Side-chain swaps in a minibinder against Cryptosporidium alpha N-terminal protein methyltransferase 1

The target, alpha N-terminal protein methyltransferase 1 from Cryptosporidium, is represented by this sequence: MMETDNGRILCRSEEIWEKQPSTNEGMLDGFIHIHEIDIDNSTYFIETLKKRLCMKKDELFEYGVDAGCGIGRVTPNLMKHCKKMDLNEPILKHLTVAKKNNPDCIELIHSKLQDFNPANGRYDFIWIQWALQYLSDDEFVDLLIRIRNSFDNCNETSANRTKRVVCIKDNADSYEDEVDPIDGSIIRTEESFLEIFKRANYKCILKMEQTFLPSSFKPIISFAIVPCE

The starting binder is a helical miniprotein of 87 residues: GLFEVFLEVLGLEGLLEIYELVKEEYVEEVAREKGLDLDDPEDLAEAEEEAYNIFRLEVIKAVQKKYSDEEWMKIIRAVLEKQRAQQ

Computed backbone of the complex, before any changes:
């Protein structure tokens, strides 16, 4: 994969953050600030989402999962908004680190997103950040359908049903989907995401472009989606 | 939040007062584009939220055009440090 893509730089920065020797503090300091910007954007997004879901600011989701969590970089921030949290990650070494970084997380789910199949009623908050690039559109749709089935097969009040949300943060290309010819990874356009959500019968209730990152970064968009009736 | 601290660091807090003068235009545009009924309190709240997010984005992008990425990161470091000091 070429290292010219801002979103791919962030993905590689995540591995560097976790595994960085302390020999270049200036470079590490730059990555720490990028991390802080990312976390602030996520916090603003989640607080806005809570308003859209008619939740109070300090109200927590009942049970979340950081799906495709990597080393658990963003998990501490998500845990501020959830009573309980699970970790899902296909790479066992990364999942082990994620648990060490997040000892209060409950279950460790060692699987690819293509195989992620949440138990009925387990989660009302699913966070997927920079983890969808290796899913084909059909695999992405199938994932969203499995998640929808887990929401739909839970007997809850209508208030609980409105809290069941999937949050996706990823790079969004301005012109067309970009497919890496070597590994098949995909940087999708915003429109491609919205089409996939429609195919899986979800409604997008919040969409926000991430701010404050250097202008050389590709756009990053966060989506909150809920099942259509 | 971070946007308001950003404005404070740059001495641009007056833009929030300007926004209040033009807010109705932003809100009406959002309502038109999303098919929201401004007489419905839930739709009004949604339109106001989205209008402010559009304003934030426009301001950040307009200011950012004046700086190189290196200069920008120096500004944002100062903003983040100030936000931490306020929390």

The site on the target includes a loop running from Thr211 to Ser216, which presents the aromatic ring of Phe212. A helical surface contributes His33, Ile34, Glu36, Ile37, Asp40, Tyr44, Thr48 and Arg52, with Cys54 just beyond it, and a strand adds Leu206, Met208 and Glu209. All structures and binding changes described here are computed, and none is confirmed by measurement. Each design is compared with the reference, the best design so far, which is initially the starting binder.

The first design, K61N/Q64F, alters helix 3 of the binder, where Lys61 forms a salt bridge with target Glu209, and Gln64 hydrogen bonds to the backbone of target Leu213 while resting against Ser215. The pair is likely detrimental to binding relative to the reference and is dropped. The variant cannot be placed reliably on the target. Losing the charge pair, the hydrogen bond or both could be responsible.

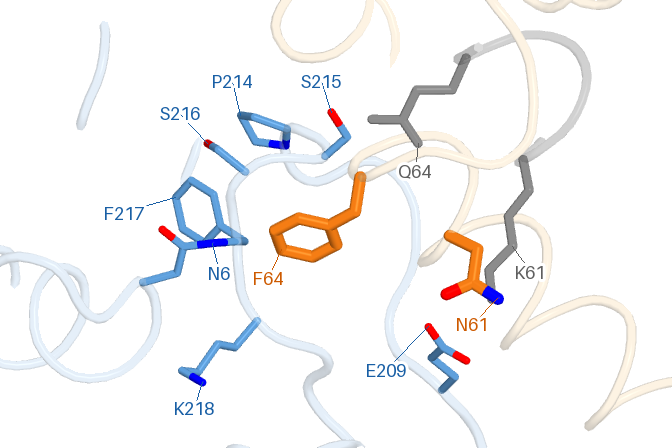
K61N/Q64F is overlaid on the reference pose near target Glu209 and Pro214 to Lys218, with old side chains gray, new ones orange and target residues blue. Here and below, any dashes link polar atoms that lie close in one sampled model; some don't hold up in repeat predictions, and the text doesn't count them.

L2A/L80S shortens two binder leucines: Leu2 in helix 1, which lies against target Asp40 and Phe212, and Leu80 in helix 4, which meets target His33 and Glu36. This is predicted to be an affinity-reducing change and is not kept. No dependable bound arrangement emerges, but smaller side chains would plausibly leave these surfaces less covered.

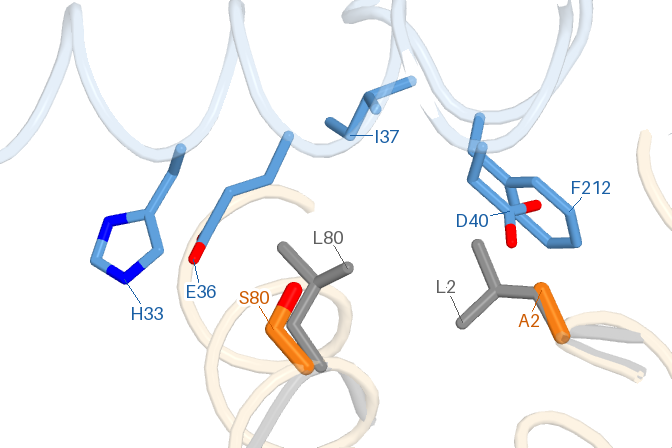
L2A/L80S is overlaid on the reference pose beside target His33, Glu36, Asp40 and Phe212.

D69N/R77K changes helix 4. Binder Asp69 sits against target Pro214 and hydrogen bonds to the backbones and side chains of Ser215 and Ser216, while binder Arg77 touches and hydrogen bonds to target His33. The swaps are expected to render the binder less potent, so the reference stands. The modelled placement is uncertain, and this design alone cannot separate the two effects.

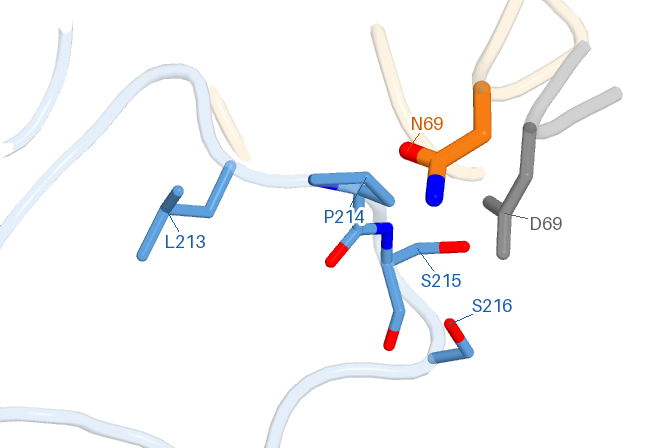
D69N is overlaid on the reference pose beside target Leu213 to Ser216.

F3P/Y52M replaces binder Phe3, which contacts target Phe212 from helix 1, and binder Tyr52, which grazes target Tyr44 from helix 3. The combination likely harms binding and is discarded. Without a trustworthy pose, one can only infer that proline, which lacks both an aromatic ring and a backbone amide hydrogen, may disturb packing, although the Tyr52 swap could also contribute.

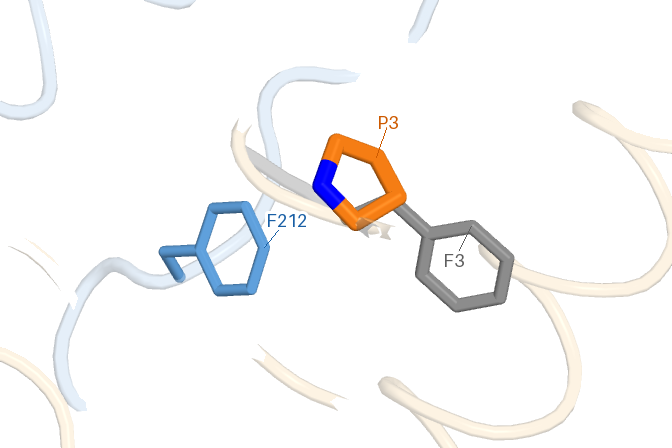
F3P is shown with target Phe212.

R77K is next made alone, at the binder arginine that hydrogen bonds to target His33. It is computed to be an affinity-enhancing change and becomes the reference. Lys77 still leans on His33 and trades the hydrogen bond for a salt bridge with target Asp29, a possible source of the gain. This also implicates D69N in the earlier loss, perhaps because a carboxylate accepts the target loop's hydrogen bonds better than a neutral amide does.

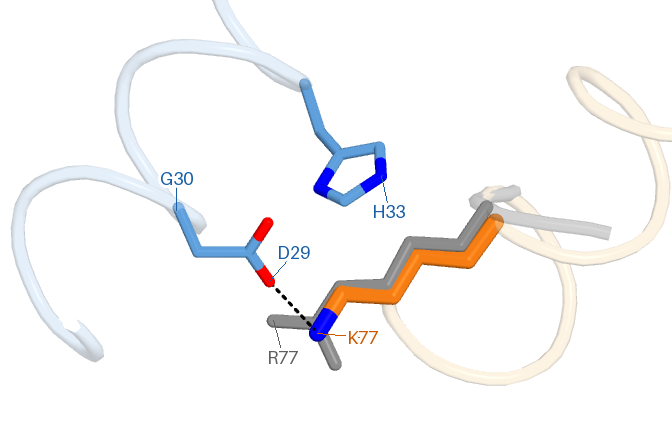
R77K is shown with target Asp29, Gly30 and His33.

Y67F/I76M alters binder Tyr67, a loop residue with no persistent target contact, and binder Ile76, which rests on target Ile37 and Phe212 from helix 4. The pair is predicted to make the binder more potent, and both swaps are carried forward. Phe67 likewise makes no lasting contact, Met76 keeps the same partners, and binder Asp69 loses its bond to the backbone of target Ser216. These contacts do not explain the gain.

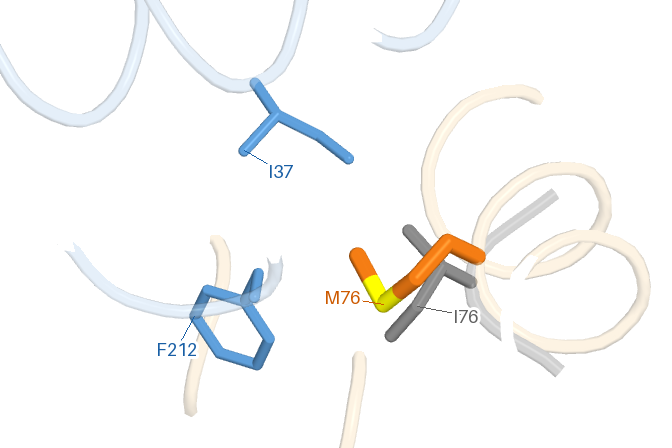
I76M is shown with target Ile37 and Phe212.

E49W replaces a helix 3 glutamate that touches target Thr48 and Lys51 and pairs with Arg52. The swap is likely detrimental to binding and is set aside. Trp49 hydrogen bonds to target Tyr44 and spreads over it, Thr48, Leu206 and Met208, while binder Leu57 reaches target Thr211. However, binder Glu46 also loses its salt bridge to Arg52, and binder Arg56 loses a hydrogen bond to Tyr44. The bulky ring may cost more in disturbed polar contacts than it returns in packing.

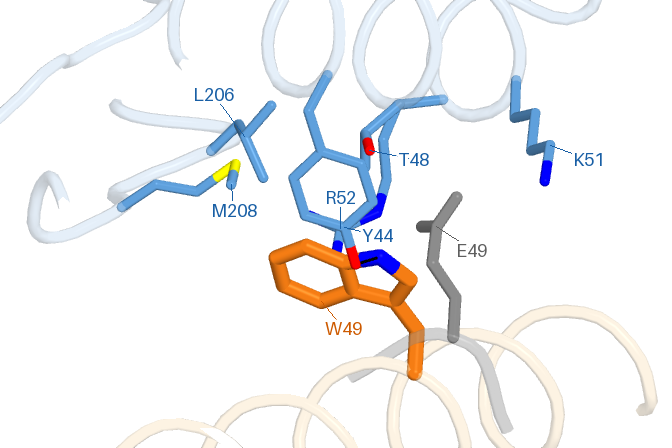
E49W is shown with target Tyr44, Thr48, Lys51, Arg52, Leu206 and Met208.

W72R replaces the helix 4 tryptophan that both lies against target Phe212 and hydrogen bonds to its backbone. The predicted result is a large reduction in affinity, and Trp72 stays. No credible complex is obtained. Arginine can donate hydrogen bonds, but its flexible, charged side chain probably cannot stand in for a broad indole on this hydrophobic surface.

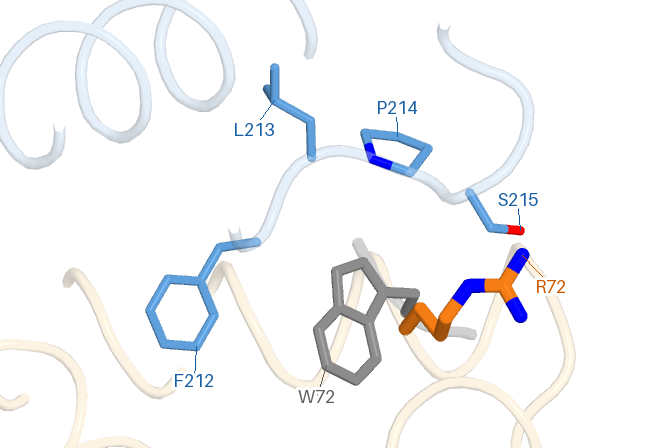
W72R is overlaid on the reference pose beside target Phe212 to Ser215.

I60S/Q64R changes two helix 3 residues: Ile60, which covers target Thr211 and Phe212, and Gln64, which bonds to the backbone of target Leu213. The swaps are expected to render the binder far less potent and are rejected. Ser60 only brushes Phe212. Arg64 contacts target Pro214 and Ser215 and hydrogen bonds to the latter, but the Leu213 bond is gone. Lost hydrophobic cover and the lost backbone bond are both plausible causes.

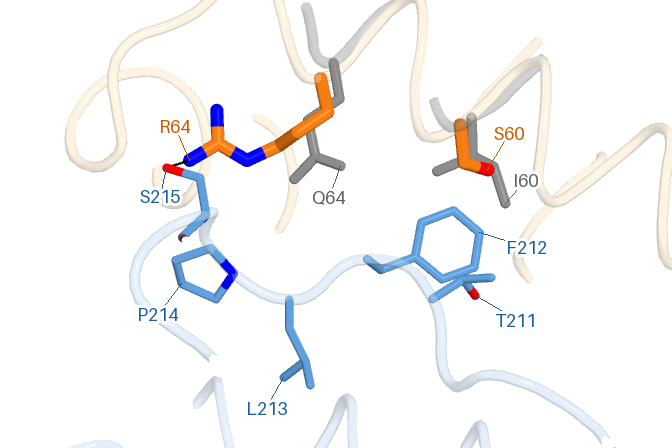
I60S/Q64R is shown with target Thr211 to Ser215.

F6L replaces a helix 1 ring that meets target Phe212. It is likely unfavorable for binding, and the reference is unchanged. Leu6 scarcely reaches Phe212, binder Asp69 loses its hydrogen bonds to target Ser215, and binder Arg56 loses its bond to target Tyr44. The larger ring appears to help seat the binder as a whole.

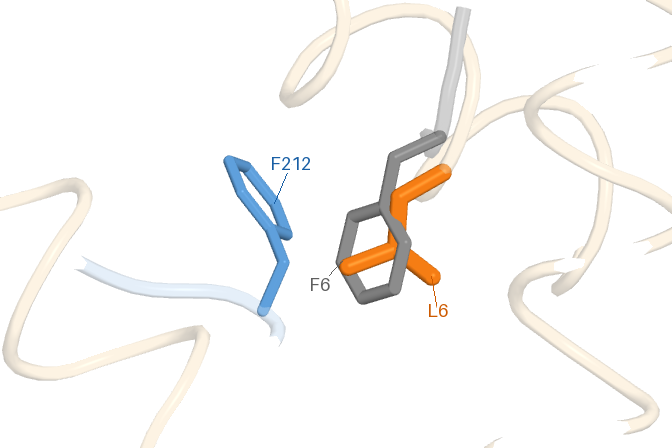
F6L is shown with target Phe212.

M76V/L80T puts short, beta-branched residues into helix 4, where Met76 contacts target Ile37 and Phe212, and Leu80 contacts target His33 and Glu36. This is modelled as an affinity-reducing change and is not retained. Val76 keeps only Ile37, although Thr80 hydrogen bonds to His33 and Glu36 and binder Asp69 regains the backbone of target Ser216. The added bonds may fail to offset reduced packing and a weaker preference for helix.

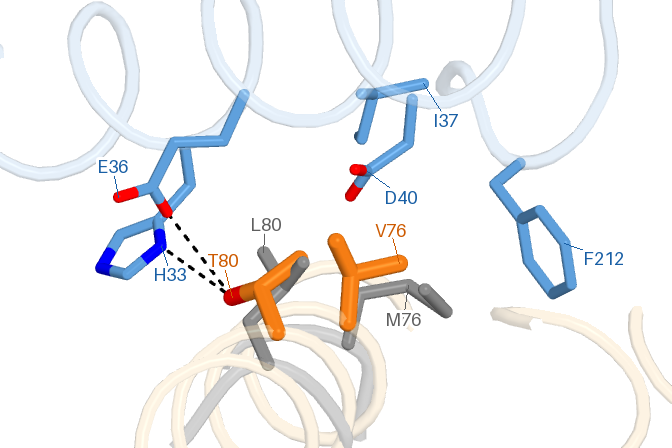
M76V/L80T is shown with target His33, Glu36, Ile37 and Phe212.

E49S/K77N removes two binder charges: Glu49, paired with target Arg52, and Lys77, which in the current reference only rests on target His33. The pair is predicted to make the binder more potent and becomes the reference. Ser49 lightly touches target Thr48 and Arg52, and Asn77 adds a hydrogen bond to His33. Binder Asp69 recovers its bond to the backbone of target Ser216, while binder Arg56 loses its bond to target Tyr44. Neither swap can be credited alone, but the Glu49 salt bridge seems dispensable, suggesting that tryptophan's bulk was the earlier problem.

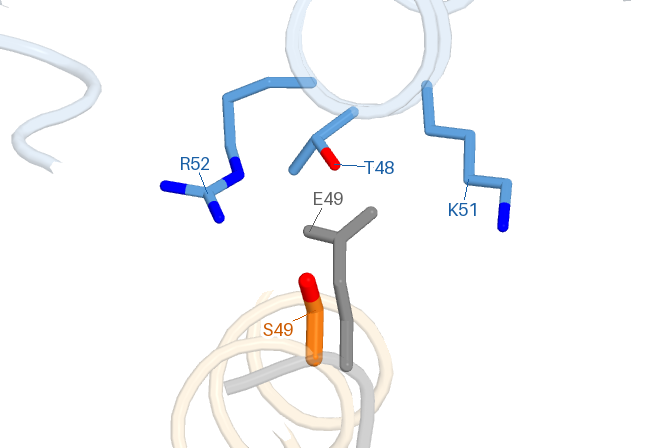
E49S is shown with target Thr48, Lys51 and Arg52.

Q83R changes a helix 4 glutamine in marginal contact with target Asp40. It is likely beneficial for binding and is adopted. Arg83 forms a salt bridge with Asp40, and binder Leu57 settles against target Glu209. A longer, positive side chain probably suits this acidic patch.

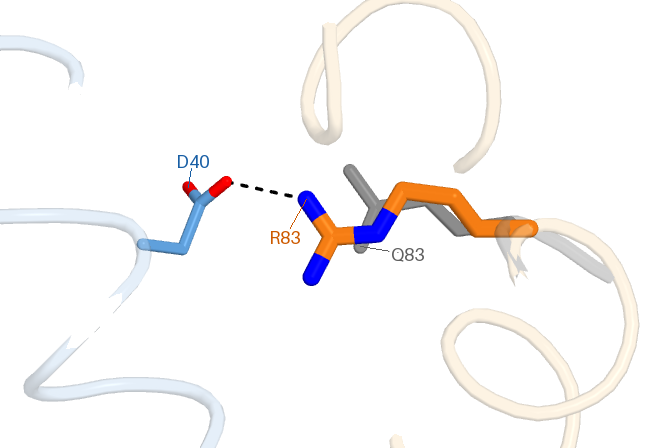
Q83R is shown with target Asp40.

E42L replaces a helix 3 glutamate that just reaches target Cys54. It is computed to be roughly affinity-neutral, so Glu42 remains. Leu42 makes fuller contact with Cys54, but this apparently peripheral packing seems to add little.

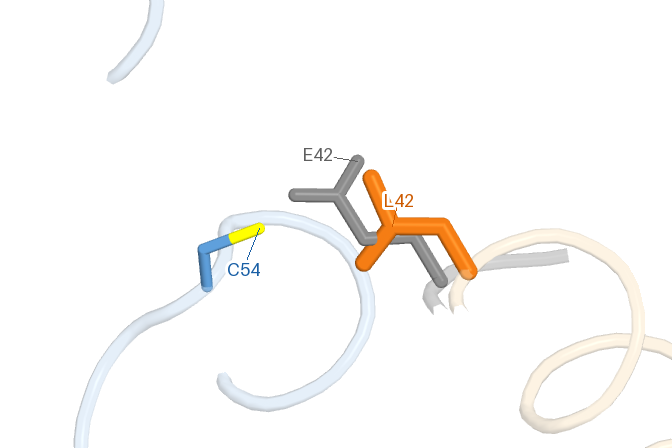
E42L is shown with target Cys54.

N53I/N77K replaces binder Asn53 in helix 3, now lying against target Met208, and binder Asn77, hydrogen bonded to target His33. The swaps are expected to render the binder more potent and are kept. Ile53 contacts target Tyr44 as well as Met208, and Lys77 touches His33 without the hydrogen bond. Target Arg52 gains a hydrogen bond from binder Ser49 and a close salt bridge with binder Glu50, while binder Arg56 loses its bond to target Thr211. Isoleucine plausibly suits its largely nonpolar partners, though its effect is not isolated.

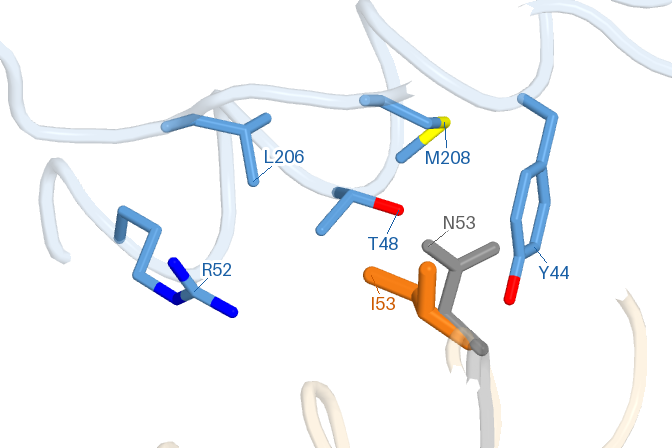
N53I is shown with target Tyr44, Thr48, Arg52, Leu206 and Met208.

The best design overall carries E49S/N53I/Y67F/I76M/R77K/Q83R, has a confidently modelled interface and is predicted to bind far better than the starting binder: GLFEVFLEVLGLEGLLEIYELVKEEYVEEVAREKGLDLDDPEDLAEAESEAYIIFRLEVIKAVQKKFSDEEWMKIMKAVLEKRRAQQ

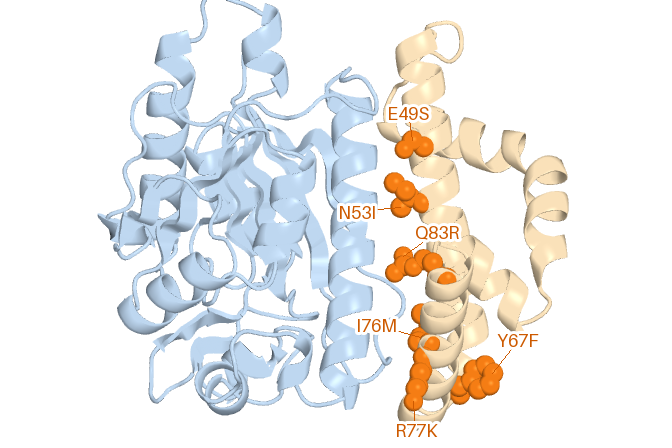
The final complex is shown with the target pale blue, the binder pale orange and side chains that differ from the start as orange spheres.

The predictions favor a binder that surrounds target Phe212 with large hydrophobic side chains, here Leu2, Phe3, Phe6, Ile60, Trp72 and Met76, with the most direct evidence for the rings at positions 6 and 72. They also favor hydrogen-bonding partners for the adjoining target loop, namely binder Gln64 and a carboxylate at position 69. Around this core, the preferred design sets positive binder residues against target acids: Arg83 at Asp40, supported by a single swap, alongside the retained Lys61 at Glu209 and Arg84 at Glu36. Binder Lys77 and Leu80 cover target His33, binder Ile53 meets target Tyr44 and Met208, and binder Ser49 and Glu50 engage target Arg52. The predictions argue against shrinking or charging the side chains around Phe212, neutralizing Asp69, and placing a bulky ring at position 49, even when such swaps create new contacts.